The target is a transcriptional regulator from Pseudomonadota, and the binder is a nanobody whose residues are numbered sequentially along the chain shown. Every structure and binding effect described here was computed, not measured; the effects are plausible, but they remain predictions.

Target sequence: MKIAELEKSAEEAASLLTAMANIKRLMILCNLLEQDLTVGVLAERVQLAQSPLSQHLSKLRALGLVKARRDGQLVHYSLASDAVRQVIATLYGIYCEPQD
Starting nanobody: EVQLAESGGGLVEPGGSLRLSCAASGRVFTIIRMGWGRQAPGKQRELVATIGLNGRTNYVDSVKGRFTISRDNAKNTVYLQMNSLKPEDTAVYYCNAKSVGSGPGFTDSWGQGTQVTVSS

Predicted structure:
Amino acid sequence: MKIAELEKSAEEAASLLTAMANIKRLMILCNLLEQDLTVGVLAERVQLAQSPLSQHLSKLRALGLVKARRDGQLVHYSLASDAVRQVIATLYGIYCEPQD
Amino acid sequence: EVQLAESGGGLVEPGGSLRLSCAASGRVFTIIRMGWGRQAPGKQRELVATIGLNGRTNYVDSVKGRFTISRDNAKNTVYLQMNSLKPEDTAVYYCNAKSVGSGPGFTDSWGQGTQVTVSS
Repeated sequence: MKIAELEKSAEEAASLLTAMANIKRLMILCNLLEQDLTVGVLAERVQLAQSPLSQHLSKLRALGLVKARRDGQLVHYSLASDAVRQVIATLYGIYCEPQD
Repeated sequence: EVQLAESGGGLVEPGGSLRLSCAASGRVFTIIRMGWGRQAPGKQRELVATIGLNGRTNYVDSVKGRFTISRDNAKNTVYLQMNSLKPEDTAVYYCNAKSVGSGPGFTDSWGQGTQVTVSS
């Protein structure tokens, strides 16, 4: 692999990790690992008011970590990519499994 | 979906040893936990040993000190070393994997099982 190609890949990985480096955003991503969720359910699960939650979701969406899908009047969020899903699943497996 | 292939079962005398192997394959993103369950005749299946991505293990009390689970992450393979076997260990042993795929949720997958018989 050429040095320029490695640097570009590292920049992309660093961007993804920077977006994840927040406790509430990690909690959002872990909940979406288990189930696609509406904003209302996410707000309850991560203990945020909907406005701060929407700010986190906007950041995650802008960086390509989550996606939104309209279903009538409700908006459902899901993990946007296989890369995000793999990273979050790995963190979950390290810190949450097996339970002591 | 994870596909699990067990091997290593057989007939052994009390006090003997067996080593079970399980190879995982199929389209998965992440296997976050592997383990072994067993089902004796007339009983419910019980998970007896598990190993996570960080190498932490858990065992049911009846096998602690006698059974050791280990994992070769490069081969997606888990092993169960069973020492000091007793007749009450007689069961079908099933490989287990907890995984995350392309959709939301966790999948618990089980193999077809391998018979372990400890005759007295």

Trial 1 took the starting nanobody as the running best and combined N58Y with S102W. N58, in the second binding loop (CDR2), lay against the target's P98, and its side chain hydrogen-bonded to the backbone of Q99. S102, in the third loop (CDR3), used its own backbone to hydrogen-bond to the target's R85. The pair is predicted to be deleterious, so the starting design stayed in place. The model gave no reliable placement for either new side chain. Two large aromatic rings may simply have been hard to fit, but the trial can't say which one did the harm.

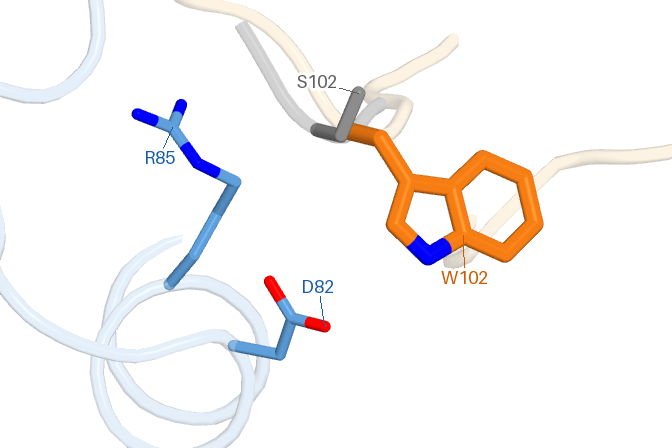
S102W in close-up, with the old side chain in gray, the new one in orange and the target's D82 and R85 in blue. Each close-up shows one of several predicted models, with close polar atoms joined by dashes; the text counts only contacts that most of the models share.

Trial 2 tested N54H, also in CDR2. N54 rested on the target's I94 and hydrogen-bonded through its side chain to that residue's backbone. The replacement is predicted to be neutral, and the running best was unchanged. H54 still touched I94 but lost the hydrogen bond. Elsewhere, the binder's I32 and R33 now met the target's E97, and L53 formed a backbone-to-backbone hydrogen bond with G93. These gains may have offset the loss.

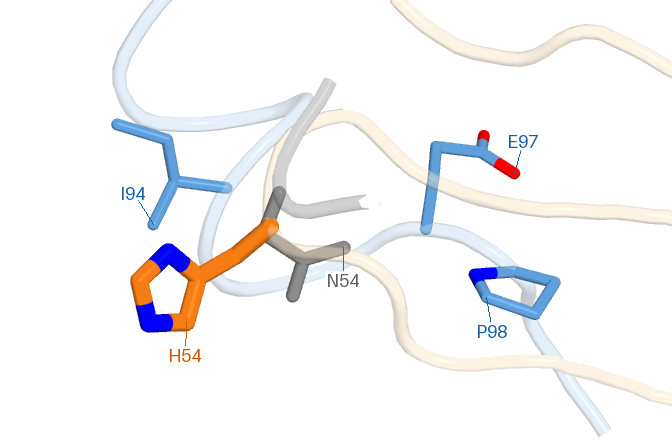
N54H in close-up, with the target's I94, E97 and P98.

Trial 3 joined G52D to L53F. G52 made only slight contact with the target's E97 and P98, while its neighbor L53 sat against T90 and G93. Together the replacements are predicted to be strongly deleterious, and they were dropped. Neither new side chain could be placed with confidence, so there are no new contacts to interpret. An acid at position 52 would probably be unwelcome so near the target's negatively charged E97, though the larger ring at 53 may share the blame.

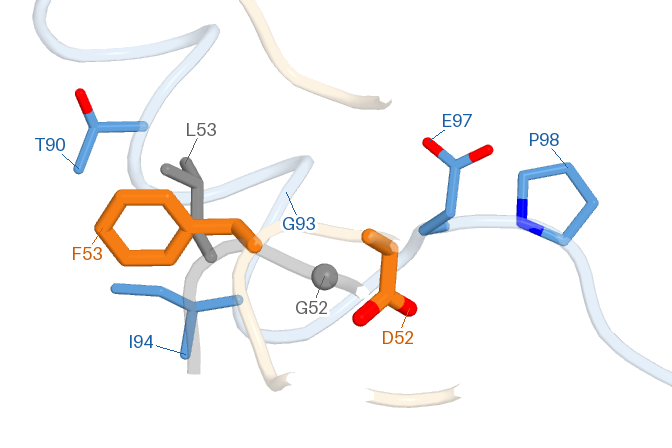
G52D and L53F in close-up, with the target's T90, G93, I94, E97 and P98.

Trial 4 returned to position 58 with N58K. As before, N58 touched the target's P98 and bonded to the backbone of Q99. This replacement is predicted to be beneficial, and K58 became part of the running best. The lysine kept both of its predecessor's contacts, so these don't explain the gain. I32 and R33 also came to touch the target's E97, and L53 gained a backbone-to-backbone hydrogen bond with G93. A positive charge near the target's acidic E97 and D100 may have helped, although no salt bridge from K58 was modelled.

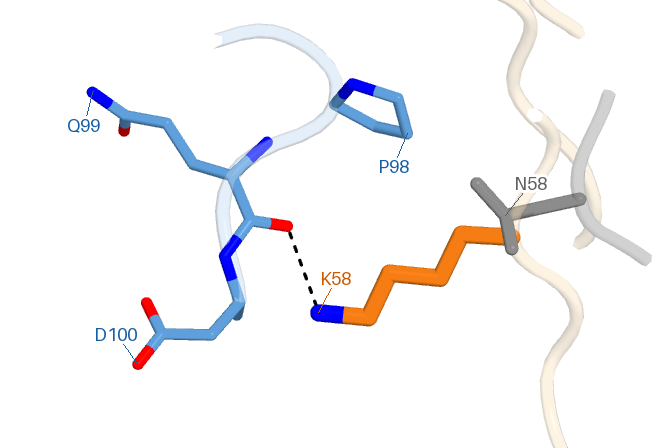
N58K in close-up, with the target's P98, Q99 and D100.

Trial 5 changed two neighbors at once, N54G + G55E. N54 touched the target's I94 and hydrogen-bonded to its backbone; G55 had no steady contact with the target. The pair is predicted to be beneficial, and both replacements were carried forward. On paper this looks odd: G54 only grazed G93 and I94, the hydrogen bond was gone, and E55 still had no steady partner. R33 did gain contact with the target's P98, but the contacts don't really account for the improvement, nor do they show which replacement mattered.

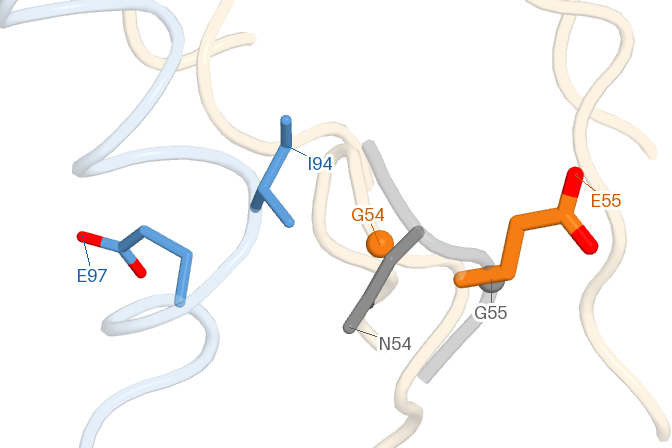
N54G and G55E in close-up, with the target's I94 and E97.

Trial 6 put the original asparagine back at position 58, as K58N. In the running best, K58 lay on the target's P98 and hydrogen-bonded to the backbone of Q99. The reversal is predicted to be neutral, so the lysine stayed. N58 kept its contact with P98 but not the hydrogen bond. Lysine's earlier advantage therefore seems to depend on the rest of the loop, and with G54 and E55 present it appears to count for little.

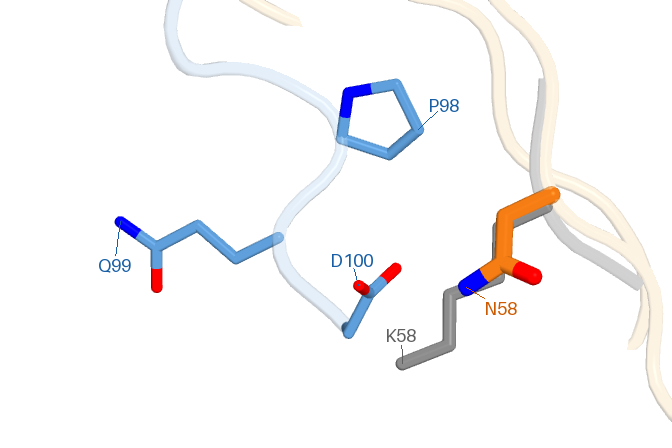
K58N in close-up, with the target's P98, Q99 and D100.

Trial 7 moved to CDR3 with G105Y. G105 formed backbone-to-backbone hydrogen bonds with the target's L33 and E34. The replacement is predicted to be strongly deleterious, and the running best kept its glycine. Those hydrogen bonds disappeared, and Y105 made only faint contact with L33, E34 and R85. Glycine has no side chain to get in the way, whereas tyrosine's bulk probably kept the two backbones from pairing.

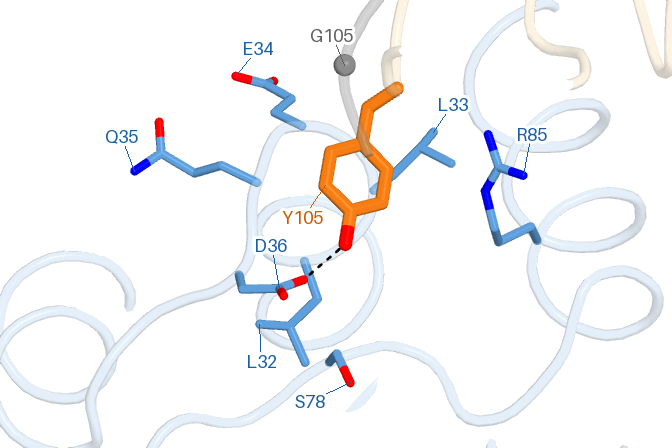
G105Y in close-up, with the target's L33, E34 and R85 among the residues drawn.

Trial 8 tried T30V in the first binding loop (CDR1), where T30 rested against the target's A89. It is predicted to be beneficial, and V30 joined the running best. The contact was still with A89. What changed was its character: valine is more hydrophobic than threonine, which likely suits alanine's small nonpolar side chain better.

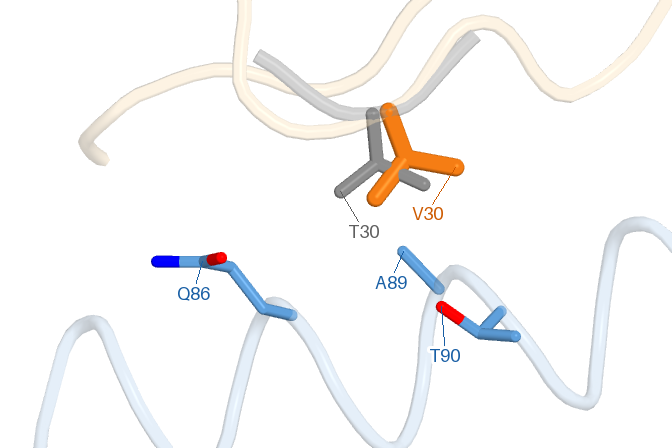
T30V in close-up, with the target's Q86, A89 and T90.

Trial 9 paired F29Y with G52Y. F29 lay over the target's D82 and Q86, while G52 brushed G93, E97 and P98. The combination is predicted to be deleterious, and neither tyrosine was kept. That happened despite a fuller set of contacts: Y29 added a hydrogen bond to D82, Y52 settled on E97 and P98, and R33 formed a salt bridge with the target's D100. In exchange, I32 and R33 lost their contact with E97. The contact list doesn't explain the result, a reminder that more contacts need not mean a better predicted binder.

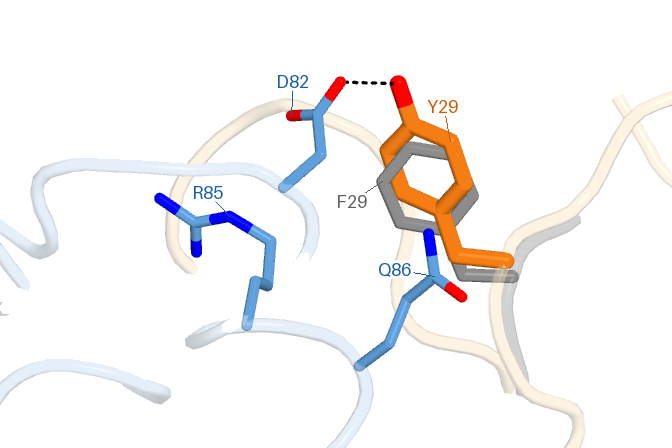
F29Y in close-up, with the target's D82, R85 and Q86.

Trial 10 reversed a charge in CDR1 with R33E. R33 touched the target's E97 and formed a salt bridge with it. The replacement is predicted to be strongly deleterious, so arginine remained. E33 shifted to P98 and the backbone of Q99. R56 picked up a salt bridge with E97, but K98 lost its own, and K58 lost its hydrogen bond to Q99. The likely reason is simple: a negative side chain is a poor neighbor for the negatively charged E97.

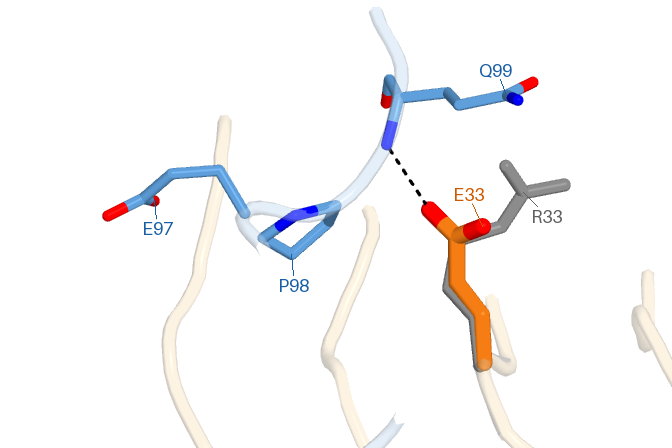
R33E in close-up, with the target's E97, P98 and Q99.

Trial 11 combined R56K with K58N, both in CDR2. R56 touched the target's Y95 and hydrogen-bonded to its backbone; K58 held P98 and the backbone of Q99. The pair is predicted to be neutral, and the running best stood. K56 reproduced both of arginine's contacts, while N58 kept P98 and lost the hydrogen bond. Lysine and arginine are both long and positively charged, so one can plausibly stand in for the other here.

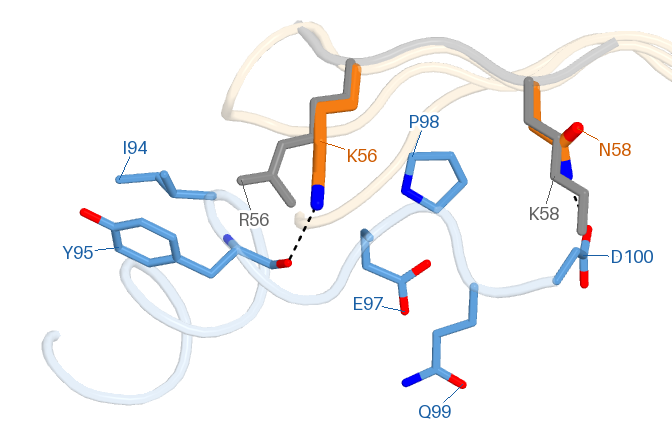
R56K and K58N in close-up, with the target's Y95, P98 and Q99 among the residues drawn.

Trial 12 swapped a greasy side chain for a small polar one, L53S. L53 touched the target's T90, G93 and I94, and its backbone hydrogen-bonded with that of G93. The replacement is predicted to be neutral, and leucine was retained. S53 lost T90 but kept G93, I94 and the backbone hydrogen bond. That preserved backbone link may be why the smaller side chain cost so little.

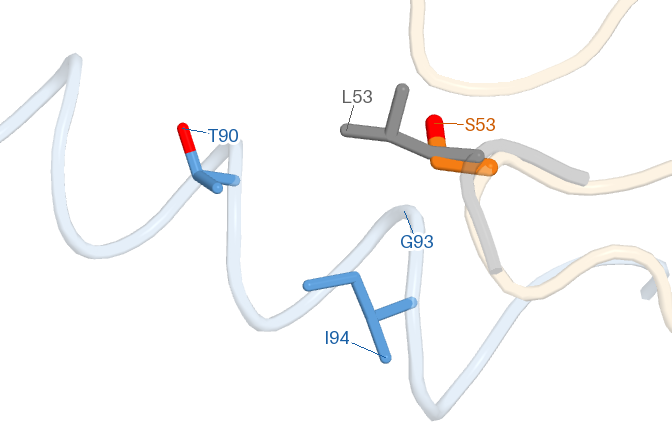
L53S in close-up, with the target's T90, G93 and I94.

Trial 13 joined V30L in CDR1 to P104E in CDR3. V30 sat on the target's A89, and P104 on Q35. Together they are predicted to be strongly deleterious, and both were discarded. L30 reached T90 as well as A89. E104 still touched Q35 and hydrogen-bonded to the backbone of D36, but it also brought its negative charge close to that aspartate's. Repulsion there is a reasonable suspect, though V30L may have contributed.

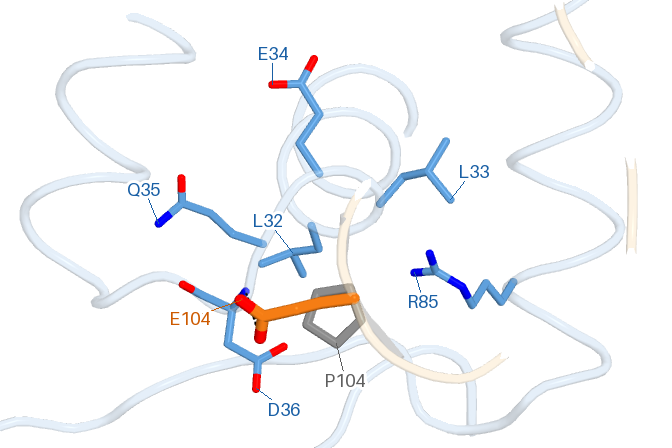
P104E in close-up, with the target's Q35 and D36 among the residues drawn.

Trial 14 restored two original residues together, G54N + K58N. G54 barely reached the target's G93 and I94, while K58 touched P98 and bonded to the backbone of Q99. The combination is predicted to be strongly deleterious, leaving the running best as it was. N54 recovered its contact and hydrogen bond at I94, but I32 lost A89 and E97, and L53 lost its backbone hydrogen bond with G93. Since K58N alone was neutral, suspicion falls on N54, at least beside E55.

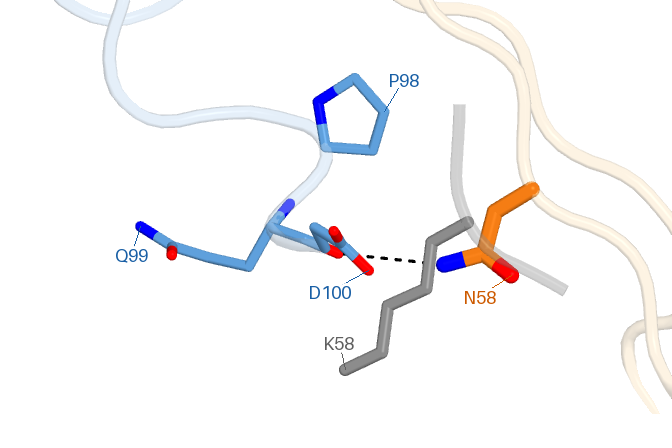
K58N in close-up, with the target's P98, Q99 and D100.

Trial 15 tested an acid at position 104 by itself, P104D. P104 lay against the target's Q35. The replacement is predicted to be deleterious, and proline stayed. D104 lost the Q35 contact and sat near the like-charged D36; V100 also lost its contact with R85. With no second edit to confuse matters, this supports the idea that a negative charge is unwelcome here.

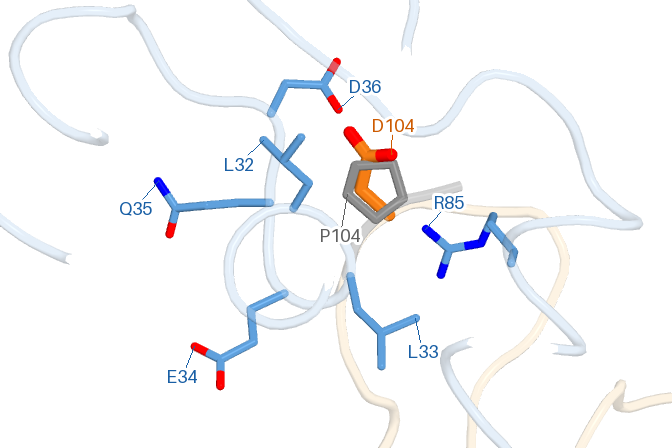
P104D in close-up, with the target's Q35, D36 and R85 among the residues drawn.

Trial 16 altered two hydrophobic positions, I32Y + F106H. I32 touched the target's A89, Y92, G93 and E97, and F106 lay on L33, E34 and Y92. The pair is predicted to be strongly deleterious, and it went no further. Y32 gained L33 and a hydrogen bond to E34 but gave up G93 and E97. H106 kept only E34, adding a hydrogen bond to its backbone. Losing phenylalanine's nonpolar surface beside L33 and Y92 may have hurt, but the two effects can't be separated.

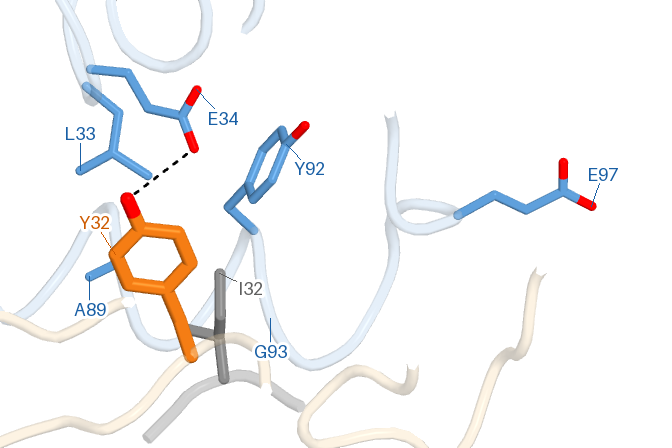
I32Y in close-up, with the target's L33, E34, A89, Y92, G93 and E97.

Trial 17 made a conservative swap in CDR3, D108E. D108 had no steady contact with the target. The replacement is predicted to be neutral, and the running best was retained. E108 made no steady contact either. Keeping the same charge at a site away from the interface would be expected to change little.

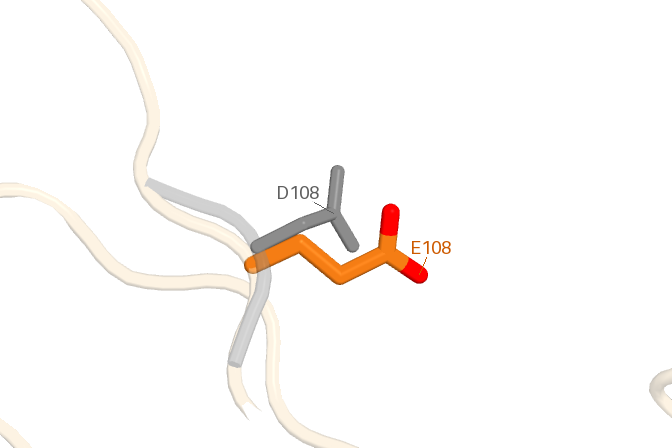
D108E in close-up, with no target residue near enough to be drawn.

Trial 18 combined T50S with T57Q in CDR2. Both threonines just grazed the target's P98. Together the replacements are predicted to be strongly deleterious, and the threonines stayed. S50 and Q57 had no steady contact with the target, I32 and R33 lost E97, and K58 lost P98. Both new side chains are polar and offer little to a nonpolar proline, but the trial doesn't show which one mattered more.

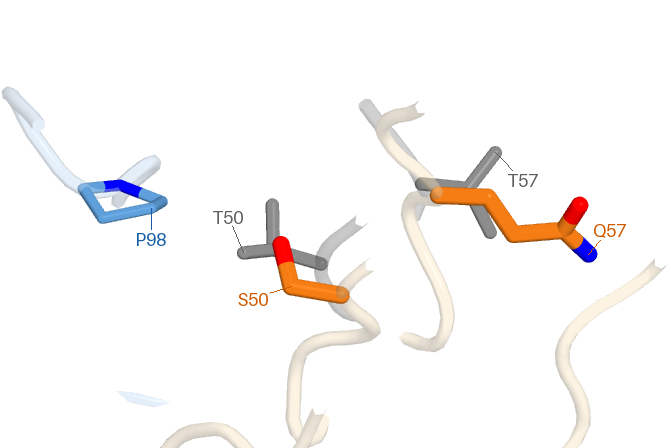
T50S and T57Q in close-up, with the target's P98.

Trial 19 paired F29L with T50V. F29 covered the target's D82 and Q86, and T50 lightly touched P98. The pair is predicted to be beneficial, and both replacements entered the running best. L29 met D82 and R85 instead, while V50 settled firmly against P98. A hydrophobic valine is a natural match for proline, though F29L may deserve some of the credit.

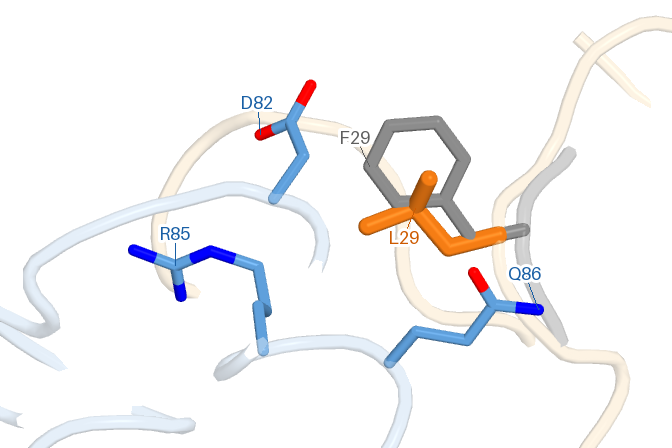
F29L in close-up, with the target's D82, R85 and Q86.

That running best is the overall best design. It carries F29L, T30V, T50V, N54G, G55E and N58K, and it is predicted to bind far better than the starting nanobody.

Final nanobody: EVQLAESGGGLVEPGGSLRLSCAASGRVLVIIRMGWGRQAPGKQRELVAVIGLGERTKYVDSVKGRFTISRDNAKNTVYLQMNSLKPEDTAVYYCNAKSVGSGPGFTDSWGQGTQVTVSS

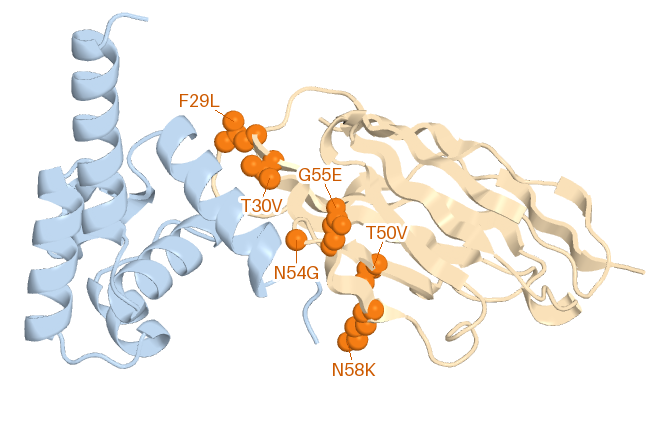
The whole final complex, with the target in pale blue, the binder in pale orange and the side chains that differ from the start as orange spheres.

What does this target want from a binder? The predictions favor small or medium hydrophobic side chains where the surface is nonpolar. Valine at position 30 suits A89, and valine at 50 seems to suit P98, though it was tested only alongside F29L. I32 and F106 cover a patch around L33, A89 and Y92; changing both together was costly, so keeping both is the cautious choice.

Charge matters at the edges. Near the target's E97, the predictions favor a positive side chain at position 33, and K98 forms a salt bridge there in the final model. At 56, arginine or lysine appears to serve. At 104, proline is favored over either acid, probably because D36 is close by.

The backbone needs room too. Glycine at 105 lets the binder pair with L33 and E34, and a bulky tyrosine there is best avoided. Position 53 tolerates serine, perhaps because its backbone link to G93 survives.

Some lessons are less settled. Glycine at 54 is favored alongside glutamate at 55, even though asparagine makes more contacts. Lysine at 58 helped early on, yet asparagine later did about as well. Bulky or acidic replacements at 52 appeared only in losing pairs, which is a reason for caution there, not a firm rule.